Engineer: The target is a DUF3310 domain-containing protein: MEVYDDVNNPRHYTEYYPLQPIDVIENTQMSYNLGQIFKYLVRAPYKNNELEDLKKAKYYVKLLKSEEIKNFLNFPFSKKYIYEFFEKALDKNALSPFIFFNAFDESFANKDDQSFVKLLKEQIESRIEYLS

The starting nanobody, numbered sequentially along its chain, is: QVQLQESGGGLVQPGGSLRLSCAASGSIRFINSSGWYRQTPGNQRELVATITFVGLKKYADSLKGRFTISRENAENTVYLQMNSLKPEDTAIYYCKYRIVRRRGTSADYWGQGTQVTVSS

The predicted pose of the binder on its target:
Amino acid sequence: MEVYDDVNNPRHYTEYYPLQPIDVIENTQMSYNLGQIFKYLVRAPYKNNELEDLKKAKYYVKLLKSEEIKNFLNFPFSKKYIYEFFEKALDKNALSPFIFFNAFDESFANKDDQSFVKLLKEQIESRIEYLS
Amino acid sequence: QVQLQESGGGLVQPGGSLRLSCAASGSIRFINSSGWYRQTPGNQRELVATITFVGLKKYADSLKGRFTISRENAENTVYLQMNSLKPEDTAIYYCKYRIVRRRGTSADYWGQGTQVTVSS
Repeated sequence: MEVYDDVNNPRHYTEYYPLQPIDVIENTQMSYNLGQIFKYLVRAPYKNNELEDLKKAKYYVKLLKSEEIKNFLNFPFSKKYIYEFFEKALDKNALSPFIFFNAFDESFANKDDQSFVKLLKEQIESRIEYLS
Repeated sequence: QVQLQESGGGLVQPGGSLRLSCAASGSIRFINSSGWYRQTPGNQRELVATITFVGLKKYADSLKGRFTISRENAENTVYLQMNSLKPEDTAIYYCKYRIVRRRGTSADYWGQGTQVTVSS
């Protein structure tokens, strides 16, 4: 997986995120598709092409299946890593990363994979529309 | 350590308008979403409108075009503009925030409720 190529330069992540996205992905049972969504959403405001990263995240949302989402939502440590990642994020005004947090936070208590996908899709589309 | 203060309710004639407001204060890291619900005696609270962190708005189908949710981020305040009010809109209106506290997890917070009465 090319999570940390030059486009995803670790220095850009560490400037805004004390925890690295790969550490969250690897410790929360994220599938490949979910990991790509997380990666693109959290890097989007810090790249010169936020709209392109949002479109990439949107593509991977269409590929999500119920089982991979349920695996992530049911994994005991997902809440810890997701909450800690966003708790420690230095830029609280960046909107695209917090789309992931909102979808997770609203869906986790009831393990509601359908709400998770719906919230990701709707908020990504709304942000794309705003930027277009 | 989060406090919600609702205002703007009252008695209004059919066809009239009211603007509800709900300000959040206290130990707030960020506001994940906010919204308005309403309740009549003997019934469960029902959704009126919500607005997410990115500004996505949702309304109950029966209220489209008459009610508008908005927010002011600098004041942590959410508003519900209610137009063309009908007797059926009589209810207690509650604001709801989903808030991440500075040293805690996300939780739902509810206002005390404000009465809206629409009658001649």

Analyst: All structures and binding outcomes here are computed predictions rather than measurements.

Engineer: The first mutant combines Arg29Gly and Phe30His in CDR1 with Val54Leu in CDR2. On the target, the arginine forms a salt bridge with Glu87, the phenylalanine rests on Phe98 and Phe101, and the valine meets Leu95, Ile99 and Gln123. Does affinity improve?

Analyst: No, predicted affinity drops, so the starting design remains the parent. The mutant cannot be placed reliably on the target, and no single mutation can be blamed.

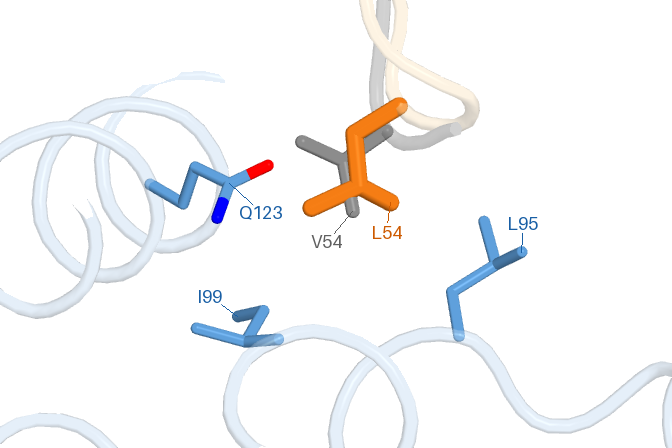
Val54Leu, with the old side chain gray, the new one orange, and target Leu95, Ile99 and Gln123 blue. In every panel, a dashed line is a polar contact in that particular model; the description keeps to bonds found in a majority of the models.

Engineer: In CDR2, Phe53 lies against target Phe98. Would you expect Phe53Ile to loosen the binder's hold?

Analyst: No, the modelled hold tightens, and this becomes the parent. Isoleucine keeps that contact, although binder Arg29 loses its salt bridge and binder Thr105 leaves target Lys79. A smaller, branched side chain may fit this hydrophobic spot better.

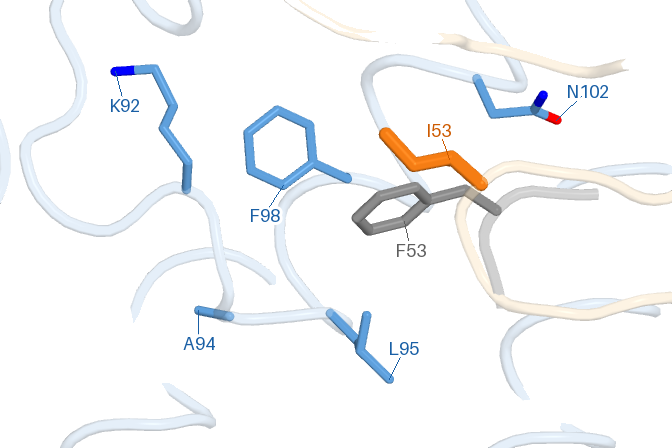
Phe53Ile near target Leu95, Phe98 and Asn102.

Engineer: Binder Phe30 now touches target Phe86, Phe98 and Phe101. In CDR3, Thr105 grazes target Tyr83, while Ser106 touches it and hydrogen-bonds to target Asp105. Do Phe30Ile, Thr105Asp and Ser106Ala together improve or spoil binding?

Analyst: They seem to do neither in the prediction, so the parent stays. Isoleucine reaches the same rings, and alanine keeps the tyrosine contact without the hydrogen bond. Binder Arg29 also loses a hydrogen bond to the backbone of target Glu87. The effects may be small or may cancel.

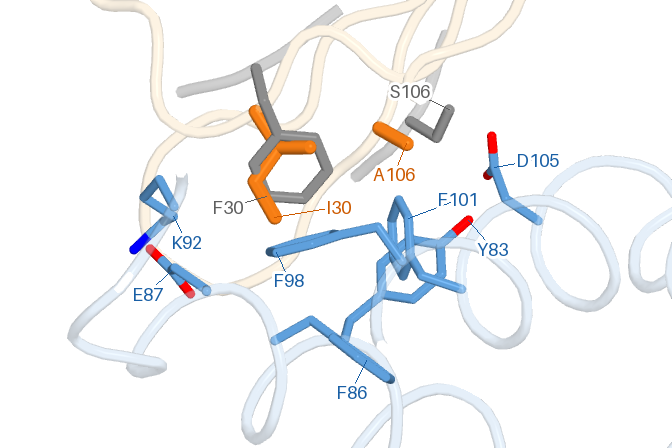
Phe30Ile and Ser106Ala with target Tyr83, Phe86, Phe98, Phe101 and Asp105.

Engineer: Arg102 in CDR3 only brushes target Glu87. Does Arg102Gly improve affinity?

Analyst: Yes, predicted affinity improves greatly, and the mutation is carried forward. Glycine itself hardly meets the glutamate, but binder Val100 now rests against it and the backbone of binder Gly104 hydrogen-bonds to it. Glycine's backbone freedom probably lets the loop settle onto the target helix.

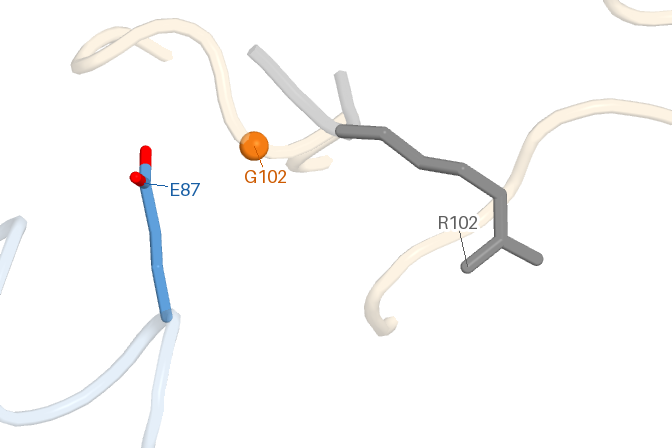
Arg102Gly beside target Glu87.

Engineer: Next door, binder Arg103 hydrogen-bonds to target Glu87 through its backbone. Would Arg103Thr loosen the hold?

Analyst: Yes, the computed hold loosens, and arginine stays. Threonine loses that bond and only skims the glutamate, which binder Arg29 also stops pressing against. Branching close to the backbone may disfavor the loop shape the bond needs.

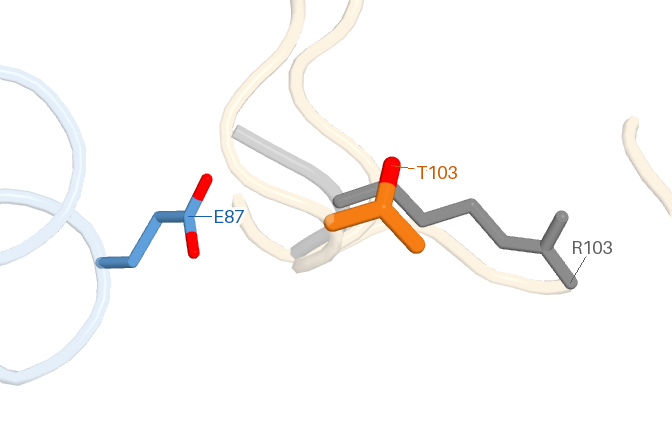
Arg103Thr beside target Glu87.

Engineer: Binder Ile53 touches target Phe98, binder Leu56 touches target Gln123, and binder Ser106 hydrogen-bonds to target Asp105. Does combining Ile53Leu, Leu56His and Ser106Trp help or spoil binding?

Analyst: It is predicted to spoil it badly, leaving the parent unchanged. No dependable bound arrangement emerges. Tryptophan might crowd the serine's site, but the mutations cannot be separated.

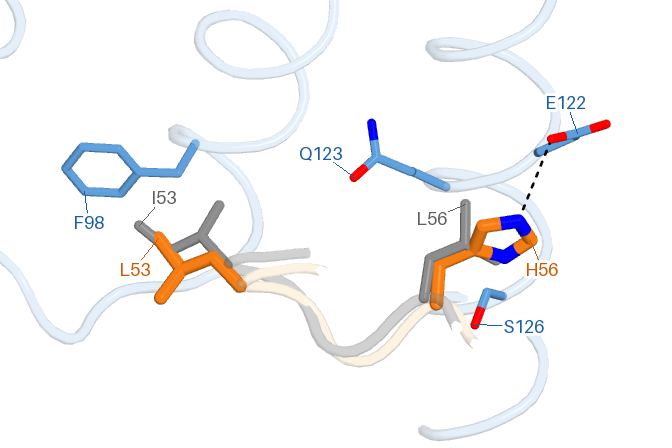
Leu56His and Ile53Leu with target Phe98, Glu122, Gln123 and Ser126.

Engineer: Take Thr52Ser, Val54Leu and Val100Ile. Binder Thr52 hydrogen-bonds to target Gln123, binder Val54 nestles among target Leu95, Phe98, Ile99 and Gln123, and binder Val100 meets target Glu87 and Phe101. Does affinity rise?

Analyst: No, predicted affinity falls sharply, and none is kept. There is no trustworthy complex to read contacts from. Enlarging both valines may overfill snug sites, though that is only an inference.

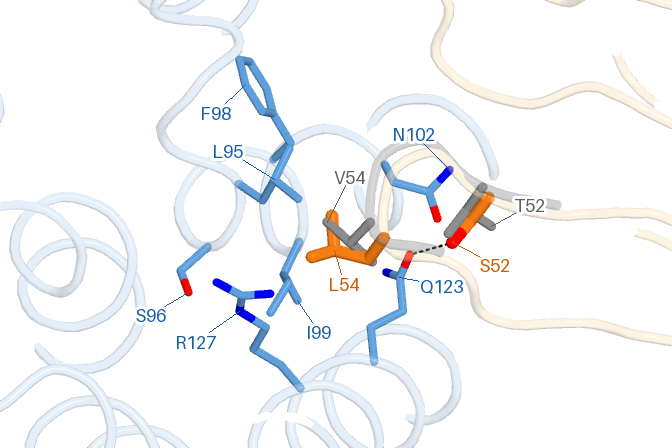
Val54Leu and Thr52Ser with target Leu95, Phe98, Ile99 and Gln123.

Engineer: Leu56 in CDR2 leans on target Gln123. Would you expect Leu56Ile to weaken the hold?

Analyst: Yes, the modelled hold weakens, so leucine remains. Isoleucine reaches target Glu122 and Ser126 as well as Gln123, so the contacts do not explain the loss.

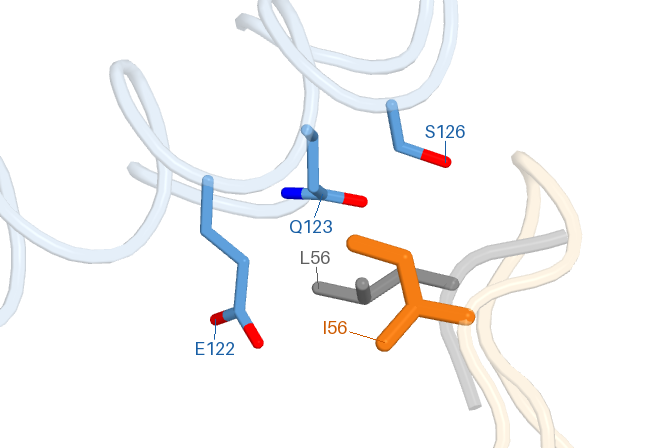
Leu56Ile with target Glu122, Gln123 and Ser126.

Engineer: Asn32 in CDR1 sits against target Phe101 and Asn102 and hydrogen-bonds to target Asn102 and Asp105. Does Asn32His improve or spoil binding?

Analyst: It severely spoils predicted binding and is dropped. The mutant finds no convincing placement. Asparagine's compact amide can both donate and accept hydrogen bonds, and a larger ring probably cannot reproduce its geometry here.

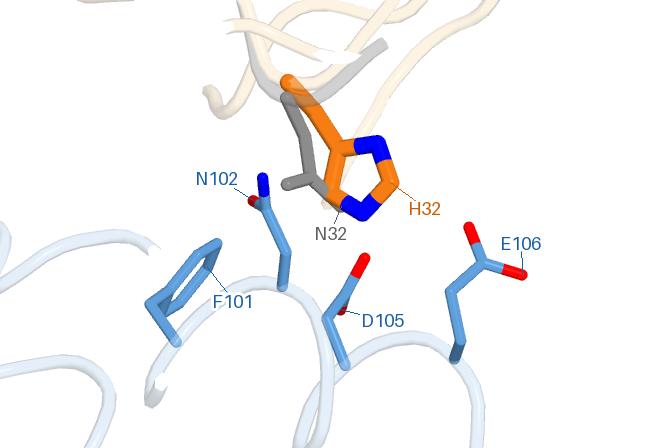
Asn32His with target Phe101, Asn102, Asp105 and Glu106.

Engineer: Now consider Arg29Gly, Phe30Ile and Thr52Asn. On the target, the arginine touches Glu87 and the similarly charged Lys92, the phenylalanine meets Phe86, Lys92, Phe98 and Phe101, and the threonine hydrogen-bonds to Gln123. Does affinity improve?

Analyst: Yes, predicted affinity improves, making this the parent. Glycine has no lasting contact, isoleucine meets target Glu87, Lys92 and Phe101, and asparagine keeps the bond to target Gln123. Binder Arg98 gains a hydrogen bond to the backbone of target Asp105, while binder Leu56 eases off the glutamine. Removing a positive charge beside the lysine may help, but no mutation can be credited alone.

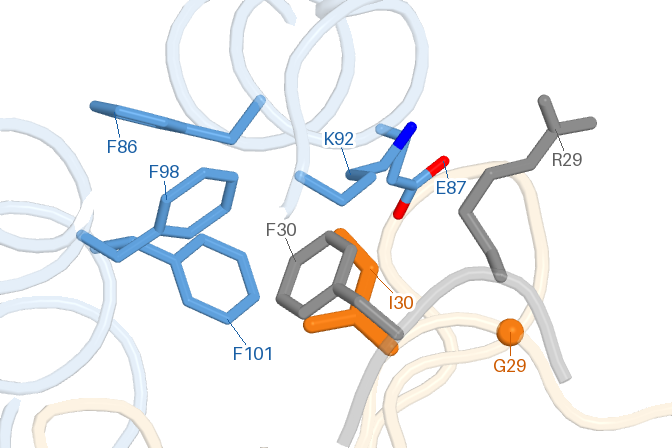
Phe30Ile and Arg29Gly with target Phe86, Glu87, Lys92, Phe98 and Phe101.

Engineer: With binder Ile30 against target Glu87, Lys92 and Phe101, would Ile30Trp loosen the hold?

Analyst: Yes, the computed hold loosens greatly, so isoleucine stays. Tryptophan keeps those partners and adds target Phe86 and Phe98. Binder Asn52 gains a hydrogen bond to target Asn102, but binder Asn32 loses its packing against target Asp105. The bulky ring may be displacing its neighbors.

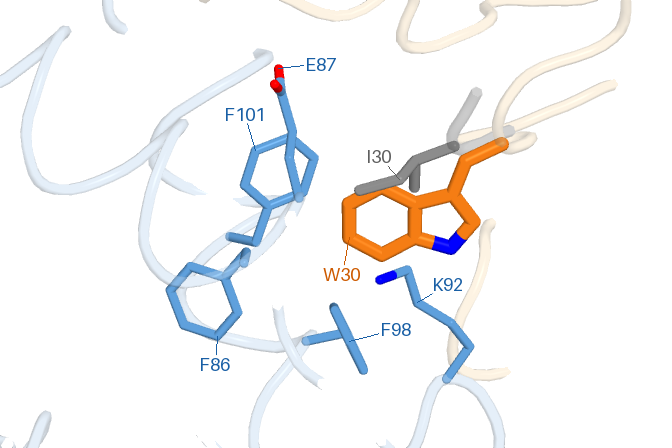
Ile30Trp among target Phe86, Glu87, Lys92, Phe98 and Phe101.

Engineer: Binder Ile53 now touches target Phe98 and Phe101. Does Ile53Gln tend to help or harm binding?

Analyst: It is predicted to harm it greatly and is not kept. Glutamine retains only target Phe98. Binder Ile30 gains contact with that ring, while binder Asn32 leaves target Phe101. A polar amide probably suits this aromatic surface much less well than a hydrocarbon.

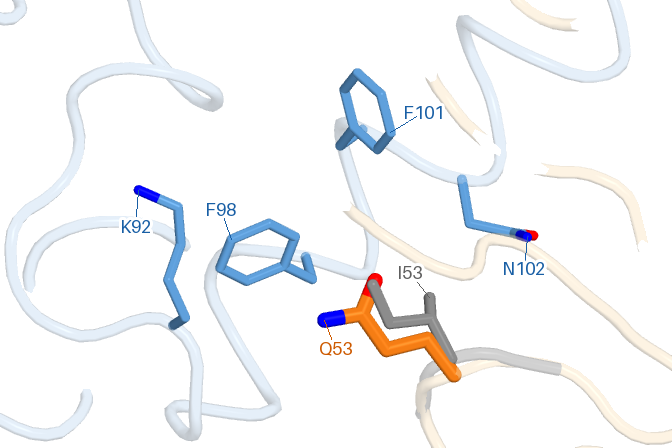
Ile53Gln near target Phe98, Phe101 and Asn102.

Engineer: In this parent, Leu56 only grazes target Glu122, Gln123 and Ser126. Does Leu56Asn raise affinity?

Analyst: No, expected affinity drops, and the parent stands. Asparagine hydrogen-bonds to target Gln123, and binder Ile30 and Ser106 gain contacts. However, binder Lys58 loses its salt bridge to target Glu122, and binder Asn32 and Val54 lose some packing. Those losses may outweigh the gains.

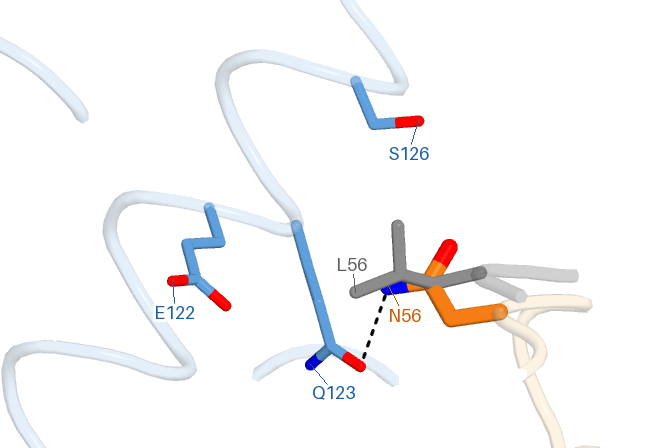
Leu56Asn with target Glu122, Gln123 and Ser126.

Engineer: In CDR3, Gly102 brushes target Glu87, the Arg103 backbone bonds to it, and Ser106 bonds to target Asp105. Would Gly102Ile, Arg103Tyr and Ser106Arg together loosen the hold?

Analyst: Yes, the predicted hold is far looser, and all are discarded. Isoleucine rests on the glutamate and the new arginine forms salt bridges with target Asp105 and Glu106, but tyrosine makes no stable contact. Packing also shifts in CDR1 and CDR2. A reshaped CDR3 may cost more than the charge pairs return, though no one mutation is isolated.

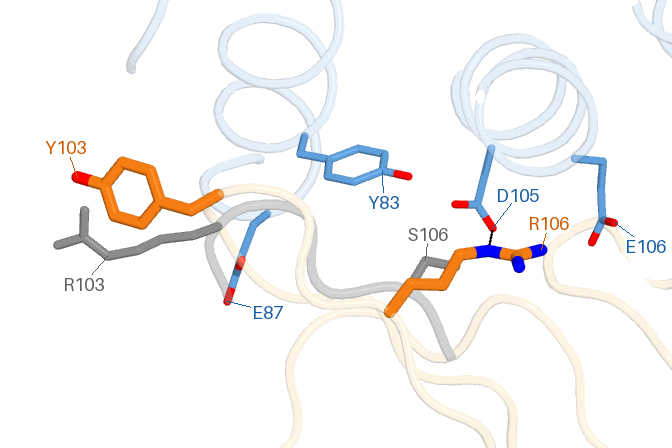
Ser106Arg and Arg103Tyr with target Tyr83, Glu87, Asp105 and Glu106.

Engineer: Binder Val100 lies against target Tyr83 and Phe101. Does Val100Ile alone improve or spoil binding?

Analyst: It badly spoils modelled binding, so valine stays. Isoleucine additionally reaches target Glu87 and Asp105, but binder Asn32 loses contact with target Phe101. Even one extra carbon may wedge the surfaces apart.

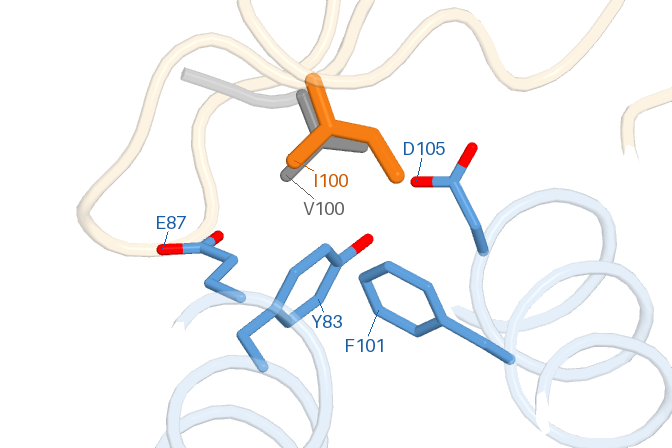
Val100Ile with target Tyr83, Glu87, Phe101 and Asp105.

Engineer: Arg101 in CDR3 has no persistent contact with the target. Does Arg101Leu improve affinity?

Analyst: No, predicted affinity drops steeply, and arginine is retained. Leucine has no lasting contact either. The backbone of binder Gly104 gains a hydrogen bond to target Lys79, and binder Asn32 leaves target Phe101. Direct contacts cannot explain this, so the cause may be loop shape or lost positive charge near an acidic surface.

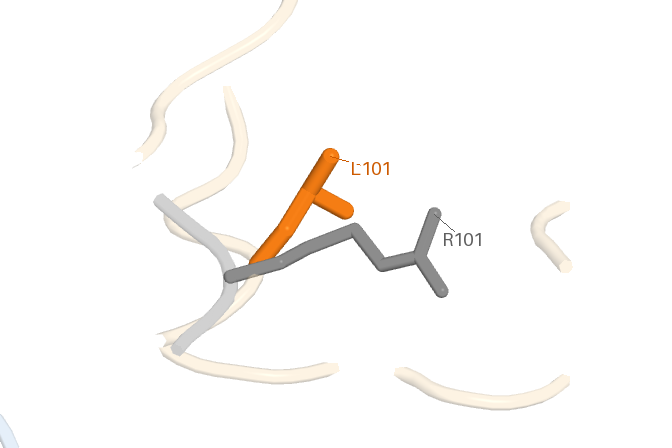
Arg101Leu, with no target residue near enough to be drawn.

Engineer: Which design is best overall?

Analyst: The one carrying Arg29Gly, Phe30Ile, Thr52Asn, Phe53Ile and Arg102Gly. Its interface is modelled confidently, and it is predicted to bind far better than the start: QVQLQESGGGLVQPGGSLRLSCAASGSIGIINSSGWYRQTPGNQRELVATINIVGLKKYADSLKGRFTISRENAENTVYLQMNSLKPEDTAIYYCKYRIVRGRGTSADYWGQGTQVTVSS

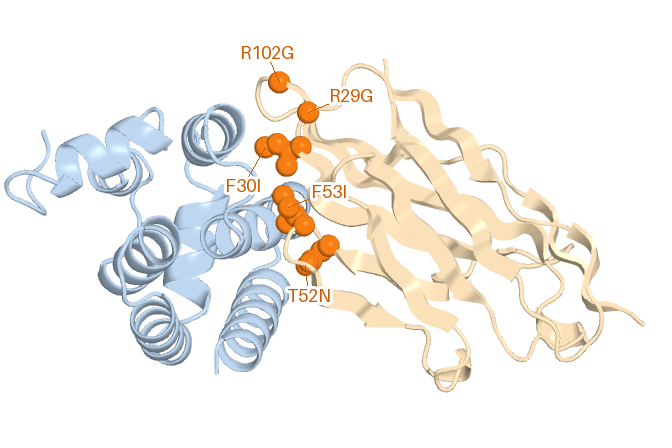
The final complex, with the target pale blue, the binder pale orange and side chains that differ from the start as orange spheres.

Engineer: What does this target want from a binder?

Analyst: The predictions favor modest hydrophobic side chains around target Phe98 and Phe101, supplied by binder Ile30, Ile53, Val54 and Val100. Beside them, binder Asn32 offers a compact amide to target Asn102 and Asp105, and binder Arg98 and Ser106 also engage that aspartate. Binder Asn52 hydrogen-bonds to target Gln123, and binder Lys58 pairs with target Glu122. In CDR3, they favor a flexible Gly102 between Arg101 and Arg103, with the loop's backbone bonding to target Glu87.

On the binder, they disfavor tryptophan at 30, histidine at 32, polar glutamine at 53, extra bulk at 100, and the tested replacements for Leu56, Arg101 and Arg103. Added contacts often accompany weaker predicted binding, especially when binder Asn32 loses some of its packing.